Side-chain edits to an antibody Fv modelled against a Pseudomonas cupin protein

The surface covered by the starting antibody fragment was a patchwork of loops and neighbouring strands, mixing nonpolar, polar and acidic side chains. It belonged to an (S)-ureidoglycine aminohydrolase cupin domain-containing protein from Pseudomonas. All structures and outcomes here came from computation, and no affinity was measured.

Target sequence: MRKSAPNFAPRYTFTSPTPVGQPLGEPVALTRTAAHRPLADGNGVTGIWECTPGRFRRQVEQAEYSYIVSGEGRFTPDEGQAVEFRAGDALYFAAATQGTWDIRQTVRKTYLIFD

Starting design: VH: DVQLQESGPSLVKPSQTLSLTCSVTGDSVTKHIWSWIRKFPGNRLEYMGYVTYKGSTNYNPSLKSRISITRDTSKNQYYLDLNSVTTEDTATYYCANGNRFYWGQGTLVTVSA VL: DIVLTQSPATLSVTPGNSVSLSCRASQSVDVYLHWYQQKSHESPRLLIKFIIVLESGIPSRFSGSGSGTDFTLSINSVETEDFGMYFCQQSYIPPSTFGGGTKLEIK

Predicted complex (target, then binder):
């Protein structure tokens, strides 16, 4: 468990919400990010991502480790088993993992994207 | 550390297959994502596609079925084949480590009768 | 395909002055926006990845900002070695695409 740190107390300044790039029907999920900053070694980036309900494609090249702070949904990789997730779960995406998000309740997650 | 070197013909005739090799040193083609990117006259860049550490591929739809990217793990090389070329395929071709952002020197390929 | 529109096409600057280069995406690219420099007869050189992450060996006078669809590369106190072409790239939605470039030239 993390001890009390400043980043649990402050209100984040999020970007303006924007529609996801590849929605799969209605509702169209909106995403926004906050606290986007470099990892100390320069080999990636960390931040906070928020996403409203919707189904949409994920097709990025970089690996990602994410922790779900709140909300719930499912991620279905193009290859492999669907993963249900909720607050408290961690998700791992190997490089070039493609698949479909199905966000059922607004998700806030912390992310580590690394190259 | 990491070096990528393109090799292959500098001149290809229309309707032939353009074939290039990327030789990798300082890293392994069994890791990461390995890409081909080209730069046309007039400074337009086009991402052609990649092959992954698992051997799966992802291709730019604009190249339709003309493109093939393969690898040979024993030689630590990966390859570009582009079929049925036209003069519009004249470009400088770069191999690149897609998810690590390293690029080769580039090789100019001219498609001309 | 996501279109990246870079402006201006050409930017003339006196060394020592600061500049900002714009890249606008036709739809959100999330955080997957990268900047390259390319000098004549050289391969592209990564400057900035994921909007803000300065690549090792790149001078601190380079910085990136923006979000979603609007992105900026800033060069504080341009040096003579900085002249050349600058490209943005998105890697969020396949196919990955590049902007048309901004030529930075001496005034």

Numbering ran sequentially along each chain. Binder residues are labelled heavy or light, and all others belong to the target. Each step was made on the current lead, initially the starting design, and compared with it.

Step 1, I to Y at light position 52, can be thought of as a predicted downgrade to binding. The CDR-L2 isoleucine had rested against target H36, R37 and P38, whereas tyrosine kept only H36. A compact branched side chain apparently fitted this loop better than a long ring.

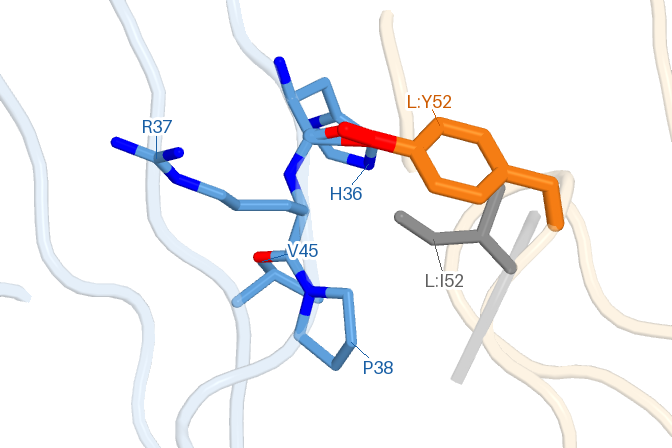
Light I to Y at position 52 beside target H36, R37 and P38, with the old side chain gray, the new one orange and target residues blue. Here and below, any dashes link polar atoms that lie close in one sampled model; some don't hold up in repeat predictions, and the text doesn't count them.

Step 2, N to D at heavy position 99 with Y to F at light position 32, counted as a predicted loss for binding. The Fv docked differently. Heavy 99 moved from the vicinity of target E61 and D115 to P19 and V28, while light 32 left V60 and I113 for P27 and P53. Charge repulsion or the missing hydroxyl could have been responsible.

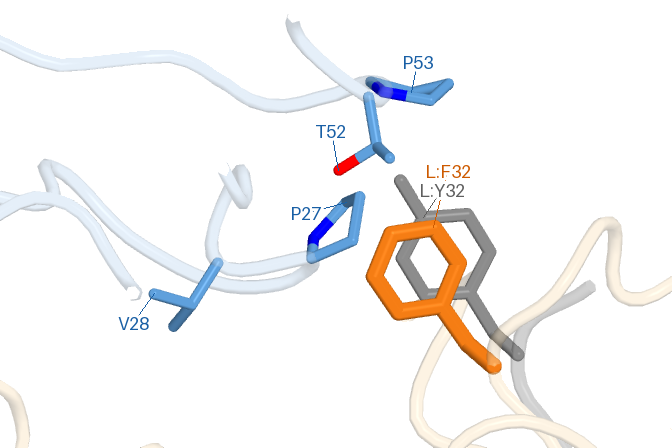
Light Y to F at position 32 near target P27 and P53, with the old binder laid onto the new pose.

For step 3, I to Y at heavy position 33 with S to Y at light position 91, the predicted verdict was greatly reduced binding. Heavy Y33 added hydrogen bonds to the backbone of target A95 and A96, and light Y91 reached E61. However, heavy Y47 lost its hydrogen bond to E61 and heavy F101 left D115, suggesting that the added bulk displaced existing contacts.

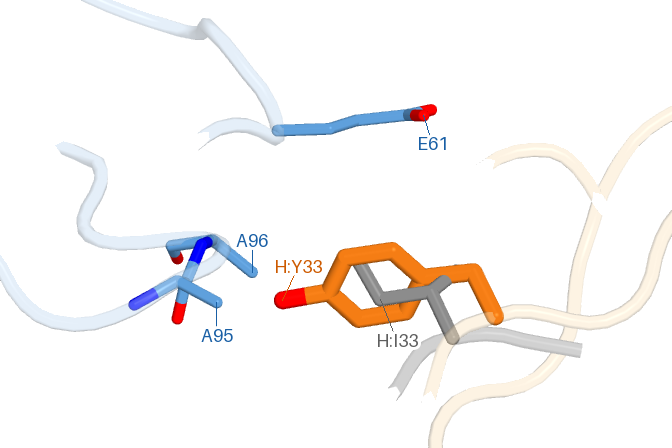
Heavy I to Y at position 33 with target E61, A95 and A96.

Following step 4, D to F at light position 30, the Fv was predicted to bind far more weakly. The CDR-L1 aspartate had only grazed target T33 and W49, yet the phenylalanine variant could not be placed reliably on the target.

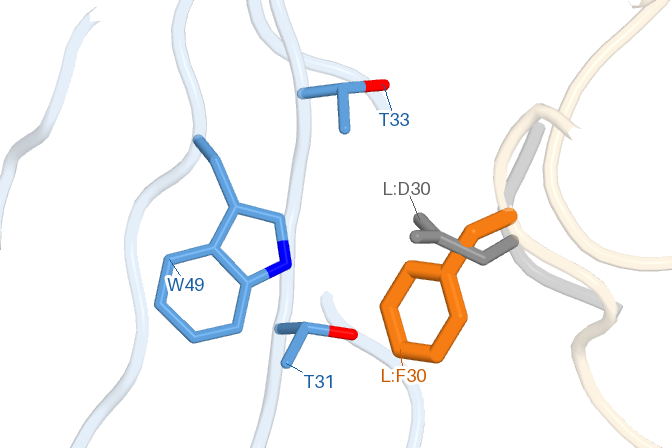
Light D to F at position 30 near target T33 and W49, with the variant laid onto the earlier pose.

Step 5, D to L at light position 30, amounted to a large predicted downgrade. Again no dependable docking emerged. With aromatic and aliphatic replacements both faring badly, the position seemed to need a small polar or acidic group, although its sparse contacts did not show why.

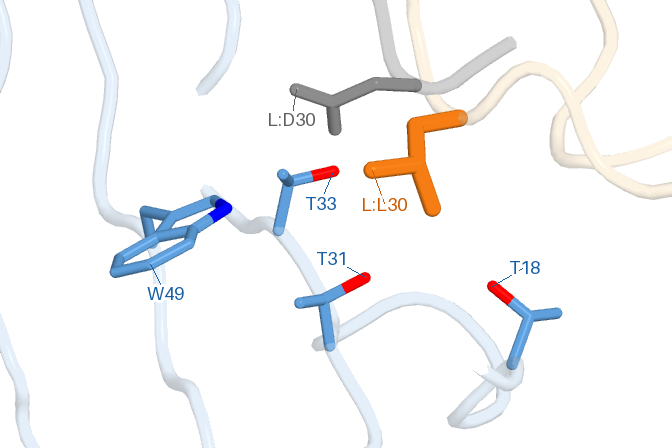
Light D to L at position 30 near target T33 and W49, with the variant laid onto the earlier pose.

Step 6, V to I at light position 31, counted as a predicted win for binding and gave the new current lead. Isoleucine kept the contact with target H36 and extended to Y111, plausibly filling spare room with its extra carbon. Light S28 also settled against T18, although heavy F101 loosened from D115, light Y32 from I113 and light Y92 from V60.

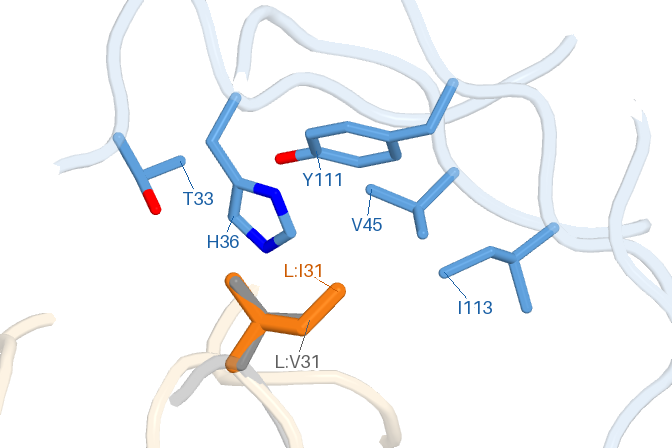
Light V to I at position 31 with target H36, Y111 and I113.

For step 7, F to W at heavy position 101, the predicted verdict was essentially unchanged binding. Either ring merely skimmed target Q62 and D115, so the larger one seemed to add little at this CDR-H3 position. The edit was not kept.

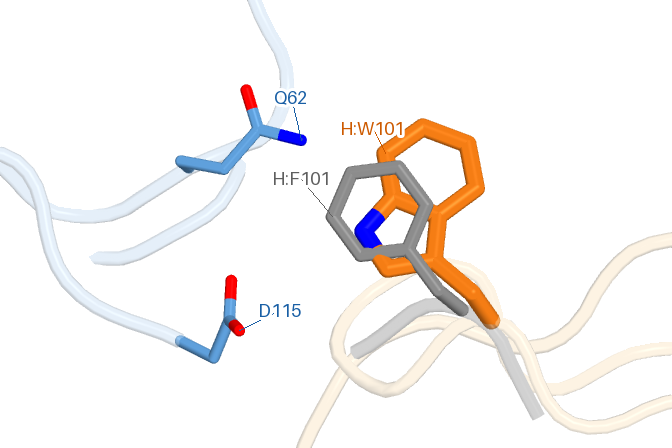
Heavy F to W at position 101 with target Q62 and D115.

Following step 8, Y to H at light position 32, the Fv was expected to bind more weakly. Histidine still lay against target V60, but heavy Y53 lost contact with A95. The smaller, more polar ring may have supported the overall fit less well.

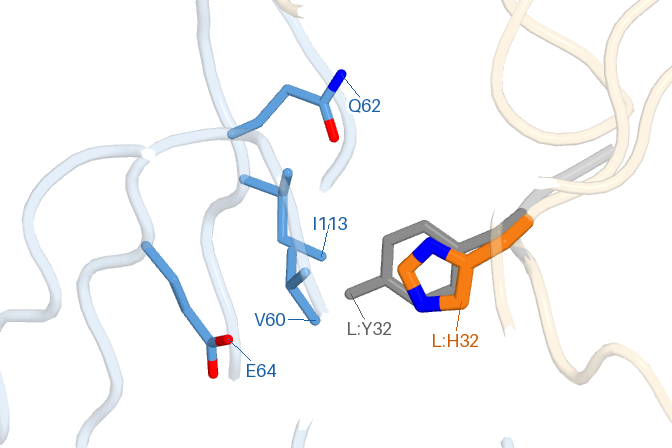
Light Y to H at position 32 with target V60, Q62 and I113.

Step 9, I to Q at light position 51, could be regarded as a predicted downgrade. Glutamine formed a hydrogen bond to target H36, which isoleucine had hardly reached. The contacts did not explain the decline, though an exposed hydrogen bond often gains little over bonding to water.

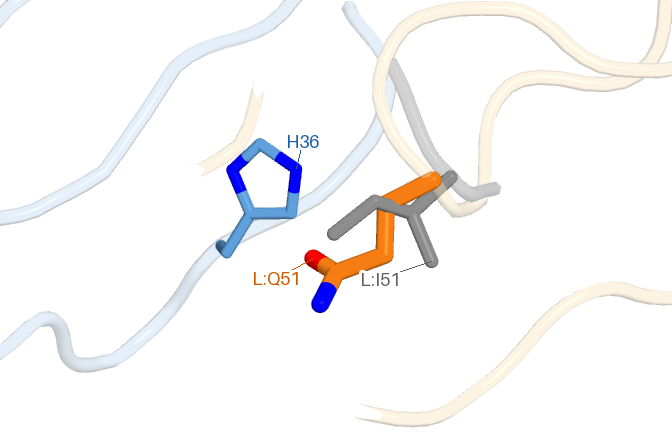
Light I to Q at position 51 with target H36.

Step 10, I to Q at light position 93, counted as a severe predicted loss. The CDR-L3 isoleucine had covered target G21 and Q22, while glutamine retained only Q22. Glycine leaves its backbone open to close packing, which probably suited the nonpolar side chain.

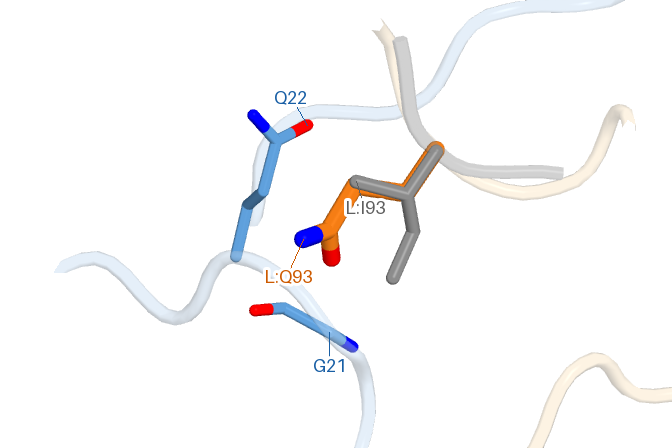
Light I to Q at position 93 with target G21 and Q22.

For step 11, Y to D at heavy position 50 with I to P at light position 52, the computed verdict was greatly reduced binding. Heavy Y50 had hydrogen-bonded to target Q98 and light I52 had lined H36 to P38, but the variant had no reliable placement. Aspartate might have repelled target E61, or proline might have distorted CDR-L2.

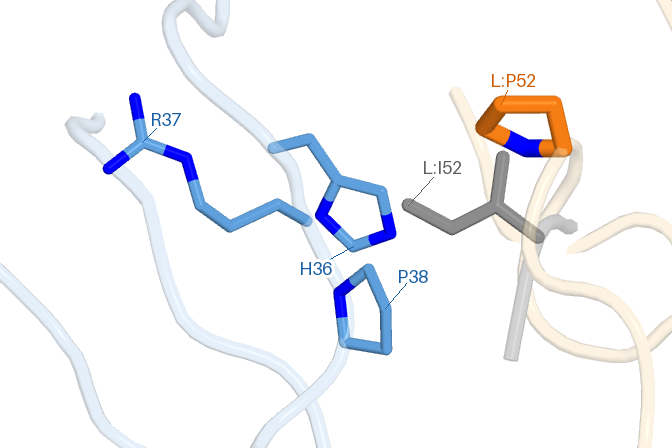
Light I to P at position 52 with target H36, R37 and P38.

Following step 12, I to V at heavy position 33 with Y to K at heavy position 53, predicted binding was much weaker. Valine gave up the packing on target E61, and lysine scarcely met A95, where the tyrosine ring had rested. Both edits thinned the cover over this patch, and their effects could not be separated.

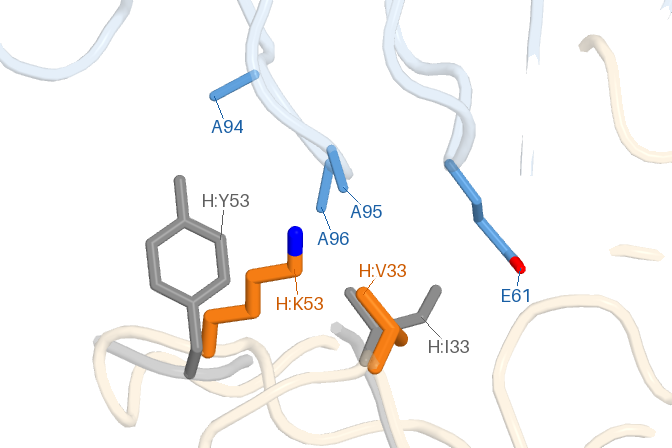
Heavy I to V at position 33 and Y to K at position 53 with target E61, A95 and A96.

Step 13, Y to F at light position 32 with S to T at light position 91, represented a large predicted downgrade. The Fv shifted, taking light 32 from target V60 to P27 and P53, and light 91 from near Q59 and V60 towards E26 and P27. The resemblance to step 2 suggested that the tyrosine hydroxyl helped set the orientation, but its removal was never tested alone.

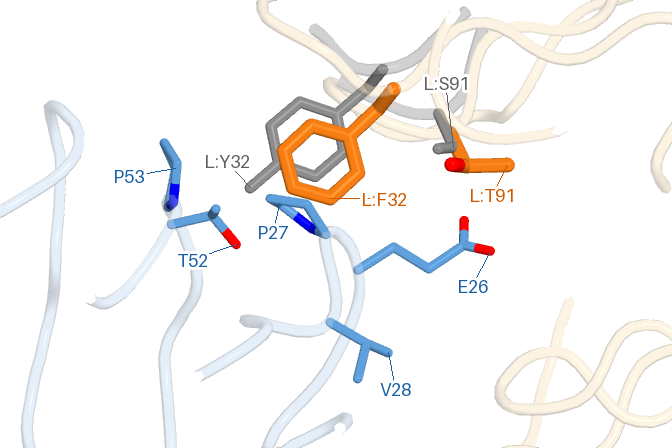
Light Y to F at position 32 and S to T at position 91 near target E26, P27 and P53, with the old binder laid onto the new pose.

Step 14, R to N at heavy position 100 with L to Q at light position 54, counted as a major predicted loss. The short, neutral asparagine hardly reached target D115, against which arginine had packed, while light 54 stayed marginal to G42. Light Y32 exchanged V60 for a hydrogen bond to R58, and heavy Y47 and Y53 lost their partners. Removing a positive charge beside an acid was a plausible but unisolated cause.

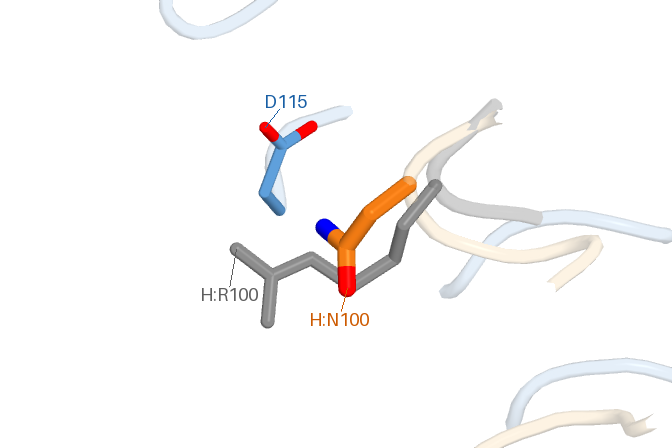
Heavy R to N at position 100 with target D115.

For step 15, Y to K at light position 32, the predicted verdict was reduced binding. Lysine only brushed target Q59 and V60, apparently a poor substitute for a ring on that valine. A new salt bridge from heavy K54 to E79 came with lost hydrogen bonds from heavy Y47 to E61 and light S28 to T18.

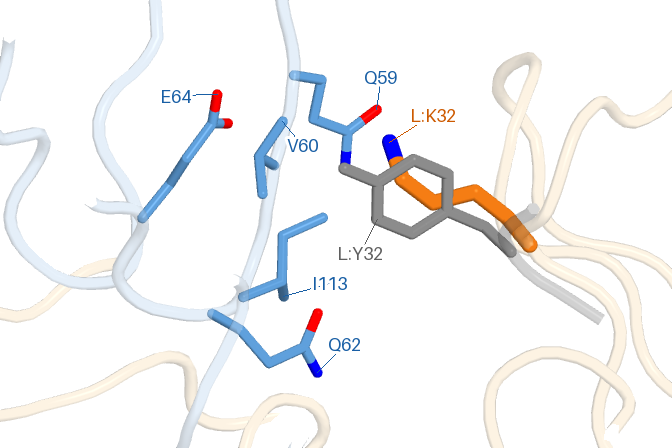
Light Y to K at position 32 with target Q59, V60 and Q62.

Following step 16, Y to N at light position 92 with P to L at light position 94, the Fv was predicted to bind more strongly and became the current lead. Light 92 remained peripheral. Light L94 kept the packing on target Q59, reached Q98 and made a backbone hydrogen bond to Q59, possibly using the amide hydrogen that proline lacks. Light D30 gained a hydrogen bond to W49 and light Q27 met G21, while light I31 lost Y111 and light I52 lost P38. Neither edit could be credited alone.

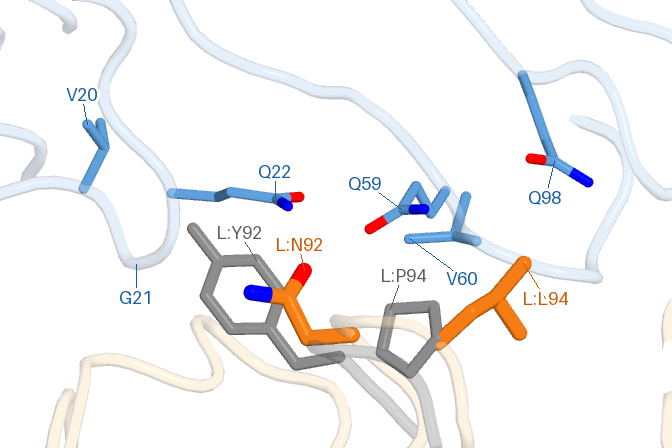
Light P to L at position 94 and Y to N at position 92 with target Q59, V60 and Q98.

Step 17, Q to H at light position 27 with K to S at light position 49, can be read as a predicted downgrade. Histidine stayed against target G21 but lost the hydrogen bond to its backbone. Serine, short and uncharged, gave up the framework lysine's salt bridge to D115 and hydrogen bond to the G42 backbone. A new salt bridge from light D30 to R58 apparently did not compensate.

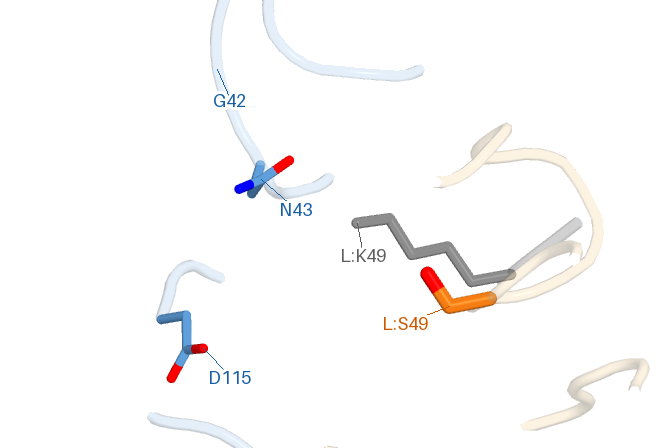
Light K to S at position 49 with target G42 and D115.

Step 18, Y to N at heavy position 50 with F to L at heavy position 101, counted as roughly neutral for predicted binding and was not kept. Heavy 50 lost its contacts with target A96 and Q98, and heavy 101 withdrew from D115. Heavy N58 took over hydrogen bonding to Q98, which may have cushioned the change.

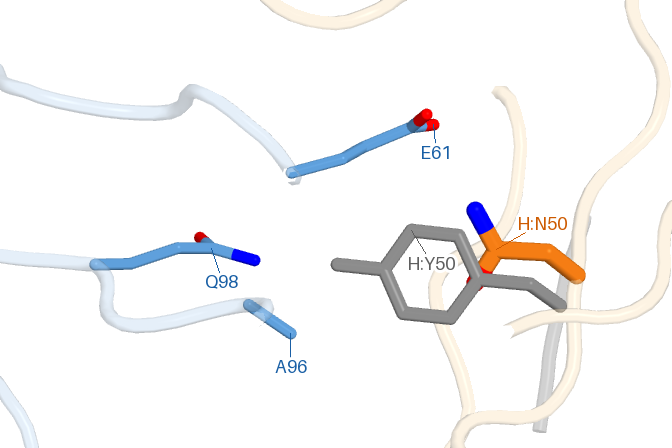
Heavy Y to N at position 50 with target E61, A96 and Q98.

The best design was that of step 16, carrying V to I at light position 31, Y to N at light position 92 and P to L at light position 94. Its interface was modelled with confidence, and it was predicted to bind better than the start.

Final design: VH: DVQLQESGPSLVKPSQTLSLTCSVTGDSVTKHIWSWIRKFPGNRLEYMGYVTYKGSTNYNPSLKSRISITRDTSKNQYYLDLNSVTTEDTATYYCANGNRFYWGQGTLVTVSA VL: DIVLTQSPATLSVTPGNSVSLSCRASQSVDIYLHWYQQKSHESPRLLIKFIIVLESGIPSRFSGSGSGTDFTLSINSVETEDFGMYFCQQSNILPSTFGGGTKLEIK

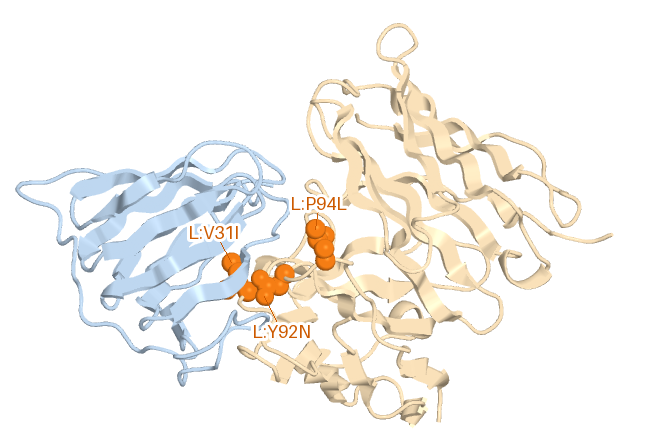
The whole final complex, with the target pale blue, the binder pale orange and side chains that differ from the start as orange spheres.

Overall, the predictions favored branched nonpolar side chains at light 31 and 52 against target H36 and its loop, and at light 93 against G21 and Q22. They preferred tyrosine at light 32 over V60, aspartate at light 30 near W49, and leucine at light 94, paired with asparagine at light 92, beside Q59. The leading models also placed positive light K49 and heavy R100 by D115, light F50 against V45 and I113, and heavy I33, Y47 and Y53 around E61 and A95, although these were not tested individually. Heavy 101 appeared tolerant. The predictions disfavored hydrophobic replacements at light 30, glutamine at light 51 or 93, tyrosine at light 52, added bulk at heavy 33 and light 91 together, and edit pairs that removed a positive charge near D115.